# Minibinder designs against a Streptomyces DUF4240 domain-containing protein

Target, a DUF4240 domain-containing protein from Streptomyces: MEDPMLALEQRADFWDRPDGDWGDGVPEFDITREVRLKANSCYRLGSIALAREDWWFAECWLCGAMEADHPGAWFRFAALICRRGSRVFGGDGPDAYLRYLVEGAAGFGHGDAQRMRPLLEDRAVELPPFTSWEDPYYGPLILSALRSGISR

Starting binder: SDRQYEIAYDEVPKHARDKVKGPEDRDIVVDIAEAIYEALQGVDPDDEEKIKEVVKEIIEEYLK

Structure prediction before any mutation:
């Protein structure tokens, strides 16, 4: 497979959970299994849109999954802004927004985001090989952006 | 499956692109993804033509 879009076989990540079981402790009145299954559909379509640089659909679907606290969606929305560069839709700029998204992903249980937390405090961190990451395709992009800033 | 979603994604822009206009359409676009999830549960993952048909019908229903 030499097609960059098909090389995204690695886009199937830890957080693509068909059973909807990506987190414990969420109060039942906030998120149900049915809500999580539907959020995962948004995550899957949003991930395809992201890989194809279809920014509007990627944003819509990843945001839909984020509203259900899907940890992968928070992480991949961070990847979305890394790929779009320094074009800011408001707020304190893209680097601050990236940190907010990574902190959110970590708070909802994304292991790669949790390992990156020292970088949010401007501390060095030693990270394992990408093959052991929950999201080995987008993790490196986010790591690079946290260390060097989002490209223009 | 990933293949079902790749096929479904190819169909969404074909039928929806000119009908969704801005932020107010986000909720409907999210609803379409949820409907696709439900409809594909009964579809053979190798039946590309059926997947396309199901996705087209959902988009036409939601974006009339």
């Amino acid at each position: 497979m030499e097609d960059p879009m098909l090389a995204l076989e690695q886009r199937a990540d830890f957080w693509d959970r068909p059973d909807g079981d990506w987190g414990d402790g969420v109060p039942e009145f906030d998120i149900t299994r049915e809500v999580r299954l539907k959020a995962n559909s948004c995550y899957r379509l949003g991930s395809i849109a992201l890989a194809r640089e279809d920014w509007w659909f990627a944003e819509c679907w990843l945001c839909g999954a984020m509203e259900a606290d899907h940890p992968g969606a928070w992480f991949r929305f961070a990847a979305l802004i890394c790929r779009r560069g320094s074009r800011v839709f408001g707020g304190d700029g893209p680097d601050a927004y990236l940190r907010y998204l990574v902190e959110g992903a970590a708070g909802f249980g994304h292991g790669d985001a949790q390992r990156m937390r020292p970088l949010l405090e401007d501390r060095a961190v030693e990270l394992p090989p990408f093959t052991s990451w929950e999201d080995p395709y987008y993790g490196p992009l986010i790591l690079s952006a946290l260390r060097s800033g989002i490209s223009r | 499956s990933d293949r079902q979603y790749e096929i479904a994604y190819d169909e969404v822009p074909k039928h929806a692109r000119d009908k969704v206009k801005g932020p107010e359409d986000r909720d409907i676009v999210v609803d379409i993804a949820e409907a696709i999830y439900e409809a594909l549960q009964g579809v053979d993952p190798d039946d590309e033509e059926k997947i396309k048909e199901v996705v087209k019908e959902i988009i036409e229903e939601y974006l009339k």

All structures here were modelled, and each gain, loss or tie in binding was computed rather than measured.

## Charged positions on the binder's two helices

The first design replaced E with H at position 34 and E with D at position 38, both in the binder's second helix, and was predicted to strengthen binding. H34 packed against target K38, as the glutamate had. D38 no longer packed on that lysine but kept the salt bridge to it and stayed near the like-charged target E34. Shedding one negative charge near a target acid may have helped, though the contacts did not settle this. Both replacements entered the baseline.

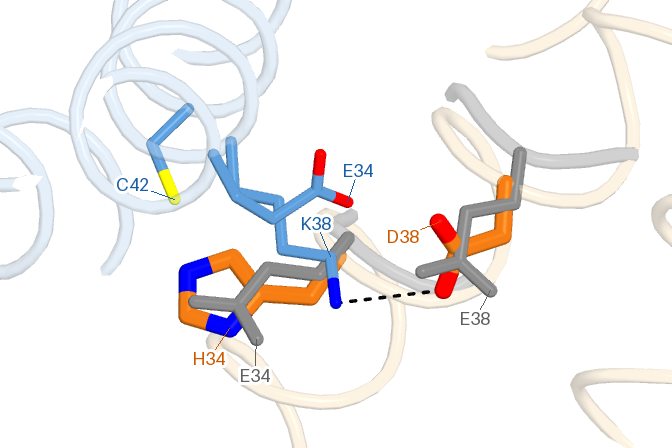
E to H at position 34 and E to D at position 38 beside target E34, K38 and C42, with old side chains gray, new ones orange and target residues blue. The close-ups each come from a single predicted structure, whose polar contacts are dashed; some don't hold up in repeat predictions, and the text doesn't count them.

With E to R at position 6 and D to I at position 25, predicted affinity fell sharply. Binder E6, in the first helix, had packed on target I48 and paired with target R52. Arginine lost both contacts and lay against target M5, plausibly repelled by R52. I25 preserved the aspartate's packing on target W56, while binder Y9 traded packing on target D54 for L45. The charge reversal was the more obvious suspect, and the baseline stayed.

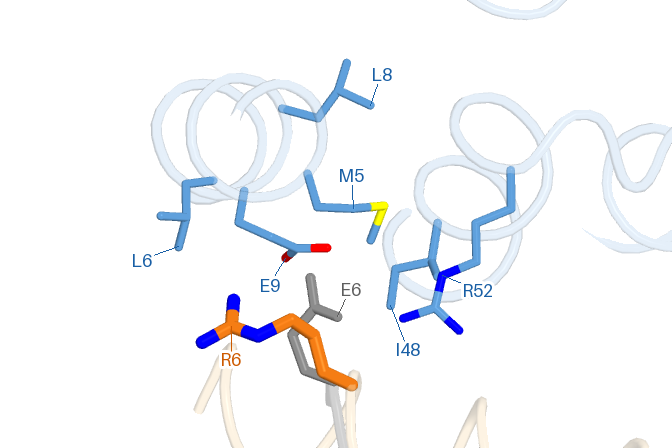
E to R at position 6, with target M5, I48 and R52 among the residues shown.

Changing S to R at position 1 and R to A at position 26 was computed to be strongly unfavorable. Position 1 only grazed the target with either side chain. Binder R26, in the second helix, had packed on target C60 and C63 and formed a salt bridge with E67, none of which alanine could sustain. Binder D25 and V29 also came off target W56, and binder E6 off target I48, suggesting a wider loosening. Neither replacement was kept.

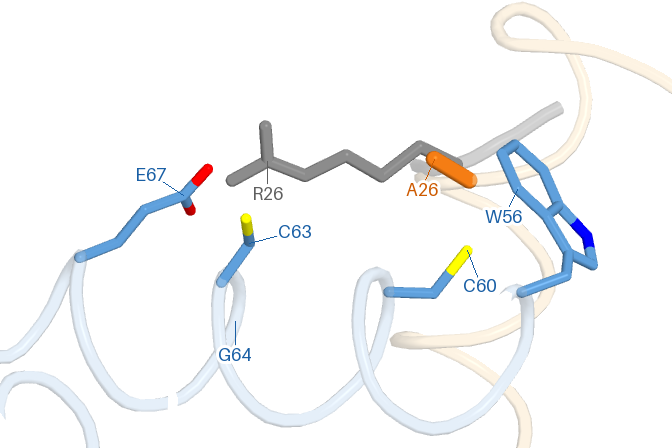
R to A at position 26, near target W56, C60, C63 and E67.

The design with R to K at position 3 and R to Q at position 26 scored level with the baseline and was not adopted. Binder position 3 had no stable contact before or after. Q26 gave up target C63 and the salt bridge to E67 but still packed on C60. Set beside the alanine result, this suggested that reaching C60 mattered more than carrying a positive charge.

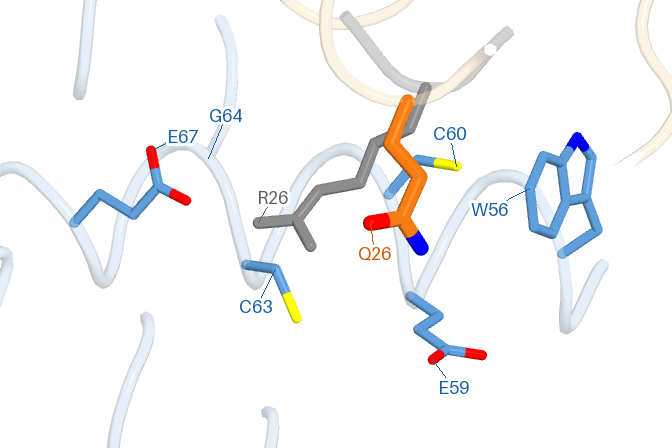
R to Q at position 26, with target E59, C60, C63 and E67.

## The N-terminus and the face around target W56 and W61

Replacing D with N at position 2 and K with N at position 21 was expected to enhance affinity. Binder D2, in the N-terminal loop, had formed a salt bridge with target R44 but also sat near target D16. Neutral N2 had neither interaction and only brushed target E9, R44 and I48. N21, in the loop between the helices, lightly touched target W56, where lysine had made no lasting contact. Relief of repulsion may have outweighed the lost salt bridge. The pair joined the baseline.

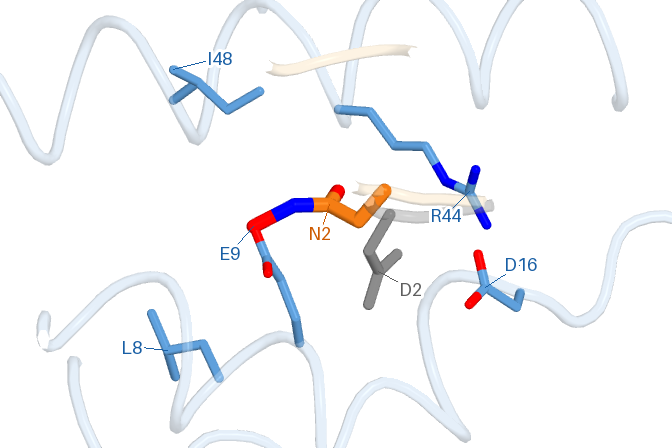
D to N at position 2, near target E9, D16, R44 and I48.

A design combining P to F at position 13 with A to L at position 33 scored far below the baseline and was dropped. Where proline had just reached target D54 and F57, F13 packed on I48, A49, R52, F57 and W61. Binder A33 had sat against target C42 and W61 with a backbone hydrogen bond to S41, whereas L33 met L45 instead. The binder shifted, and its Y5 lost target S41 and R44. Despite the new contacts, the added bulk apparently disturbed a close fit.

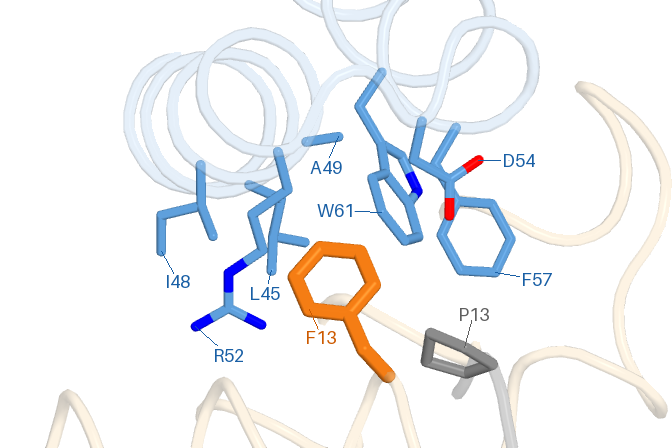
P to F at position 13, with target I48, A49, R52, F57 and W61.

N to E at position 2 together with V to I at position 29 was predicted to weaken binding. Binder I29 retained valine's packing on target W56, F57 and W61 and its backbone hydrogen bond to W61, and added C60. Binder E2 merely skimmed target R44. It restored a negative charge near an acidic patch of the target, a possible cost, though no repulsive contact was evident. The baseline was unchanged.

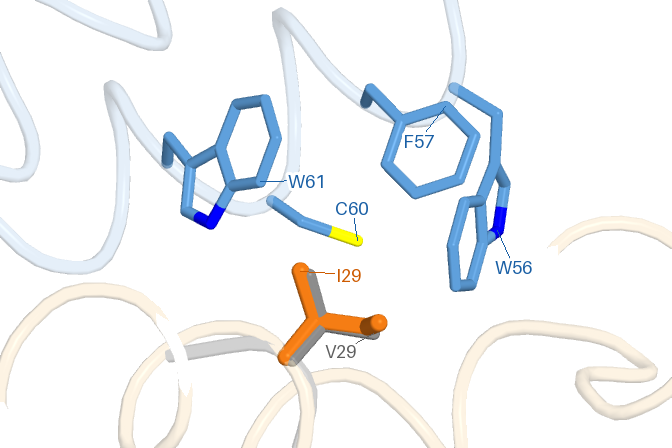
V to I at position 29, among target W56, F57, C60 and W61.

Predicted affinity also fell with Y to V at position 5 and V to M at position 20, so neither was retained. Binder V5 packed on target R44, L45 and I48 but lost tyrosine's hydrogen bond and packing with S41. In the connecting loop, M20 exchanged valine's packing on target W56 and F57 for a backbone hydrogen bond to W56, and binder D25 left that tryptophan. The missing tyrosine was a plausible cause, but both sites had changed.

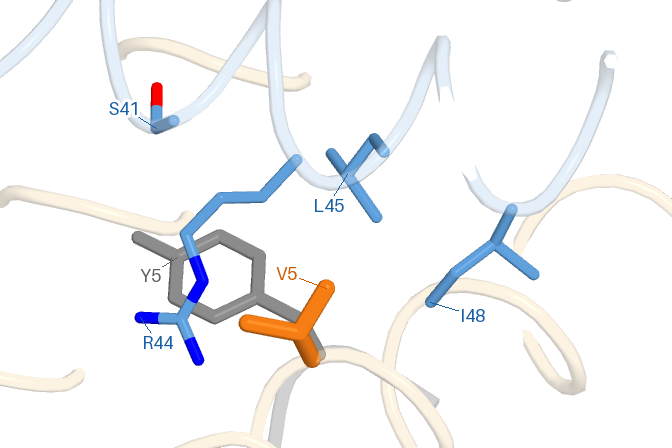
Y to V at position 5, beside target S41, R44, L45 and I48.

## Around target K38, S41 and D54

The combination of D to H at position 10 and H to D at position 34 was computed to be unfavorable and was set aside. Binder H10 lost the aspartate's salt bridge to target R52, although binder E6 picked one up. D34 packed on target K38 as histidine had, without forming a salt bridge. An acid at binder position 34 again offered no visible advantage.

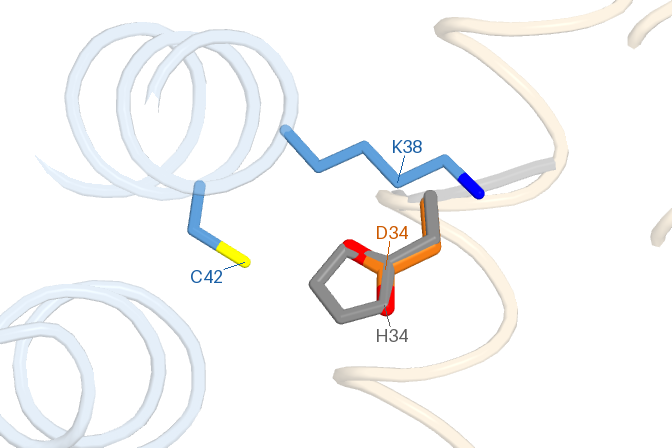
H to D at position 34, next to target K38 and C42.

Replacing A with W at position 8 and D with N at position 25 was expected to reduce affinity greatly. Binder A8 had made no persistent contact, while W8 pressed on target S41 and L45. Binder A33 lost its hold on target S41 and W61, and binder V12 lost F57, as if the large ring had wedged the surfaces apart. N25 also lost the aspartate's packing on target W56. The baseline stood.

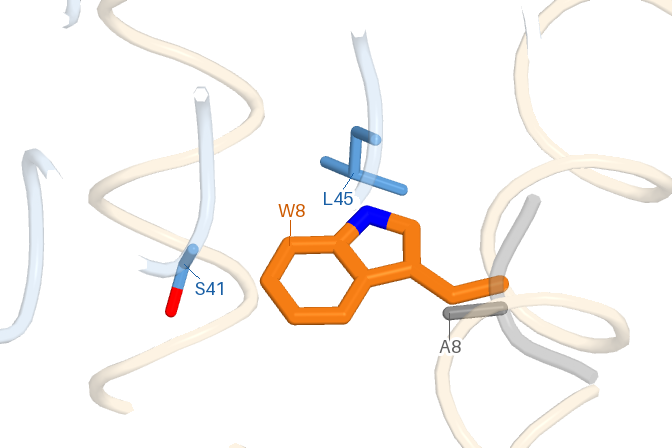
A to W at position 8, against target S41 and L45.

N to Y at position 2 with V to F at position 20 left predicted affinity about the same. Unlike the lightly engaged asparagine, binder Y2 hydrogen-bonded to target D13 and packed on D16, R44 and I48. F20, like methionine earlier, swapped packing on target W56 and F57 for a backbone hydrogen bond to W56, and binder D25 and V29 both left that residue. A gain at one site may have offset a loss at the other. Neither was carried forward.

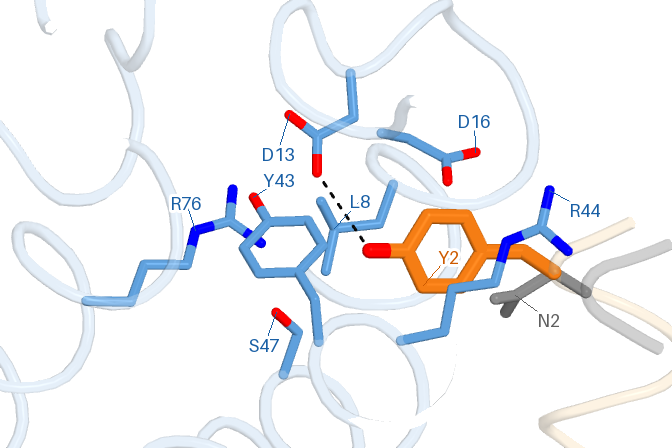
N to Y at position 2, with target D13, D16 and R44 among its neighbors.

The design with A to L at position 16 and R to F at position 17, both in the first helix, scored well below the baseline, by a large margin. Binder L16 reached target F57, which alanine had not. However, F17 found no stable partner in place of arginine's salt bridge to target D54, and binder Y5 lost its hydrogen bond to target S41. The new hydrophobic contact apparently could not repay those polar losses, and the pair was discarded.

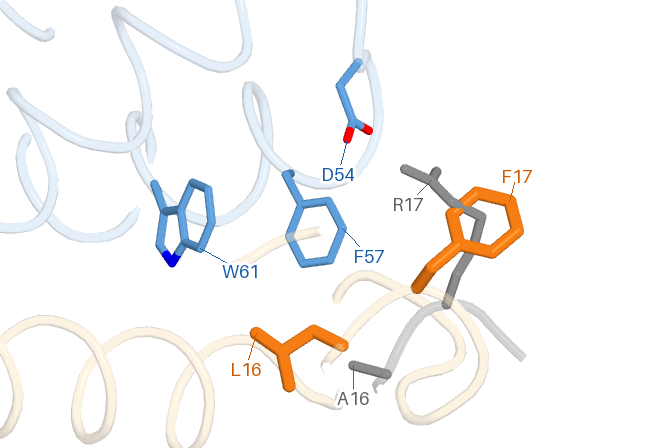
A to L at position 16 and R to F at position 17, near target D54, F57 and W61.

Y to V at position 37 plus D to F at position 38 was predicted to weaken binding. Binder Y37 had spanned target L37, K38 and S41, but valine reached only S41. F38 lost the salt bridge to target K38 and made no steady contact, although binder D31 now paired with the lysine. Binder Y5 also left target S41 and L45 and hydrogen-bonded to R44. Reduced coverage of this edge probably contributed, and the baseline remained.

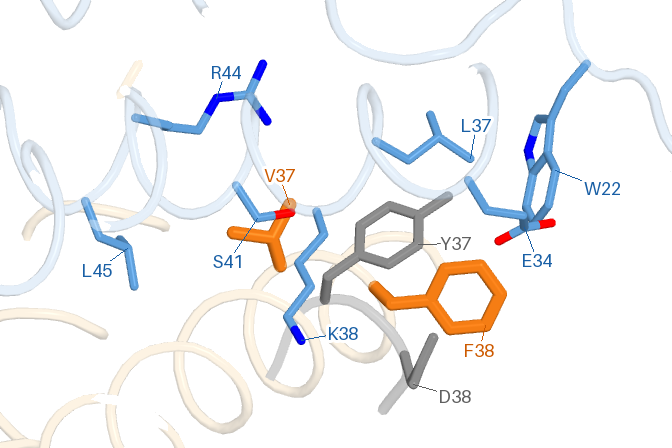
Y to V at position 37 and D to F at position 38, facing target E34, L37, K38 and S41.

## The first helix and the start of the second

With Y to R at position 5 and E to K at position 6, predicted affinity dropped steeply. The binder could not be placed reliably, so no new contacts could be read. In the baseline, Y5 had hydrogen-bonded to target S41 and packed on S41, R44 and L45, while E6 had packed on target I48. Positive charges facing target R44 and R52 were a likely liability, consistent with the earlier arginine at position 6. Neither replacement survived.

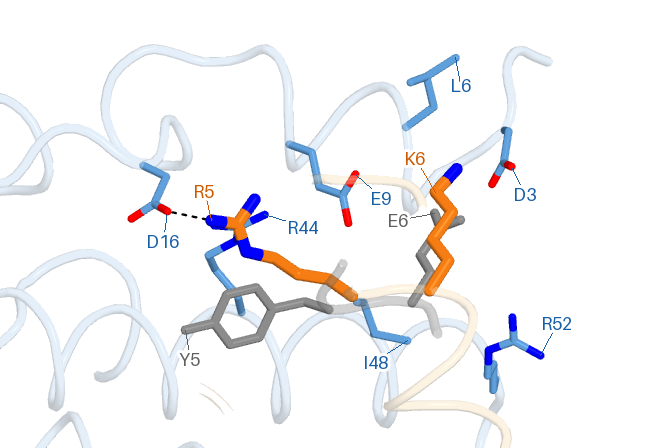
Y to R at position 5 and E to K at position 6, shown with target R44, I48 and R52.

Changing P to I at position 13 and R to K at position 26 was computed to be favorable. Binder I13 packed on target F57, which proline had only grazed, while binder V12 released it. K26 kept arginine's packing on target C60 and formed a salt bridge with E59. Isoleucine may have supplied hydrophobic contact without the bulk of phenylalanine, though either replacement could have driven the gain. Both became part of the baseline.

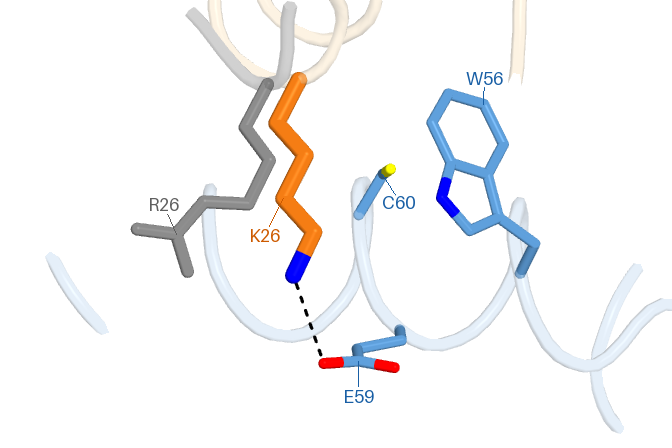
R to K at position 26, beside target W56, E59 and C60.

E to Y at position 6 with V to I at position 29 was expected to leave affinity essentially unchanged and was not kept. Binder Y6 lost the salt bridge to target R52 but held I48 and added M5 and L8, so an acid did not appear essential there. I29 reproduced valine's contacts, while binder K26 lost its pairing with target E59. Isoleucine's apparent tolerance here pointed toward E2 as the cause of the earlier decline, without proving it.

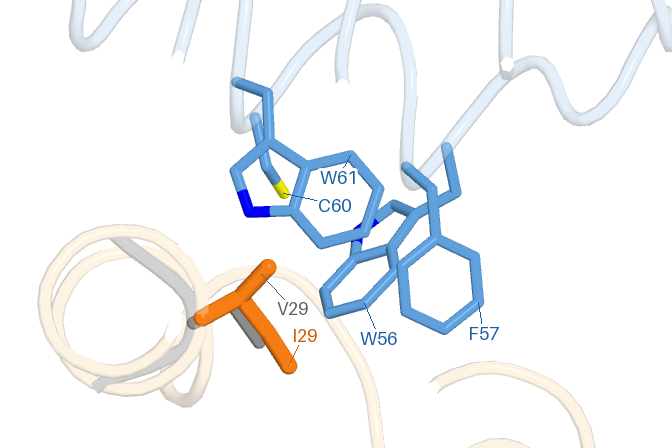
V to I at position 29, with target W56, F57, C60 and W61.

Y to D at position 9 combined with D to S at position 25 scored far below the baseline, and modelling found no dependable binding position. Binder Y9 had packed on target I48, A49, R52 and W61 and hydrogen-bonded to D54. Aspartate would be expected to leave that surface uncovered and bring a like charge toward D54. Binder D25 had packed on target W56, so its replacement may also have contributed. The baseline was retained.

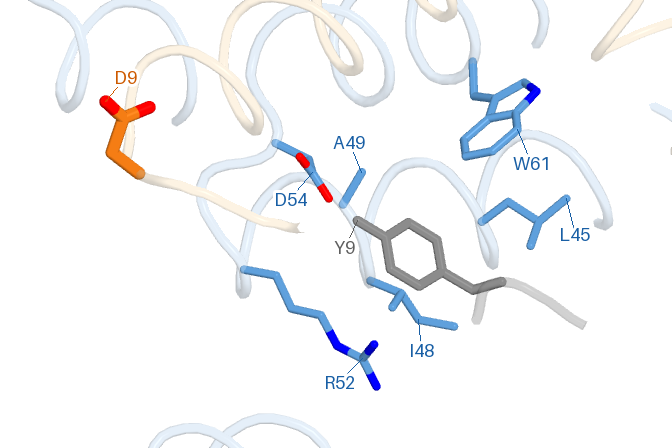
Y to D at position 9, overlaid on the baseline's pose, among target I48, A49, R52, D54 and W61.

## The resulting interface

The best design carried N2, I13, N21, K26, H34 and D38 in place of the starting residues. It scored far above the starting binder, and its interface was predicted with confidence.

Final binder: SNRQYEIAYDEVIKHARDKVNGPEDKDIVVDIAHAIYDALQGVDPDDEEKIKEVVKEIIEEYLK

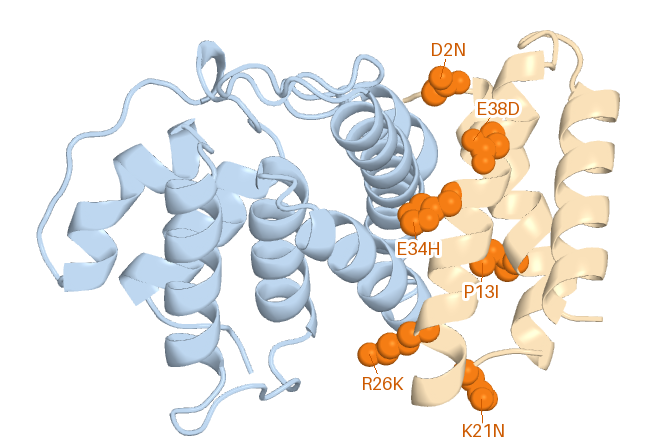
The whole final complex, with the target pale blue, the binder pale orange and the side chains that differ from the start as orange spheres.

Because replacements came in pairs, preferences at single positions remained inferences. The predictions favored keeping the binder's tyrosines: Y5 on target S41, R44 and L45, Y9 between I48, W61 and D54, and Y37 on L37 and K38. The target's aromatic patch of W56, F57 and W61 suited medium-sized aliphatic side chains, namely binder V12, I13, V20 and V29, with isoleucine apparently tolerated at 29. Binder positions 8 and 33 seemed to need to stay small.

Around that core, the predictions favored binder D10 toward target R52, R17 toward D54 and D38 toward K38. Binder position 26 did best with a side chain long enough to reach target C60, and positions 2 and 34 with non-acidic residues. Every design that replaced binder D25 scored far lower, although its partner replacement always offered another explanation. The changes to avoid were positive charge at binder positions 5 and 6, bulky side chains at 8, 13 and 33, and trading an established tyrosine contact or salt bridge for a side chain that covered less of the target.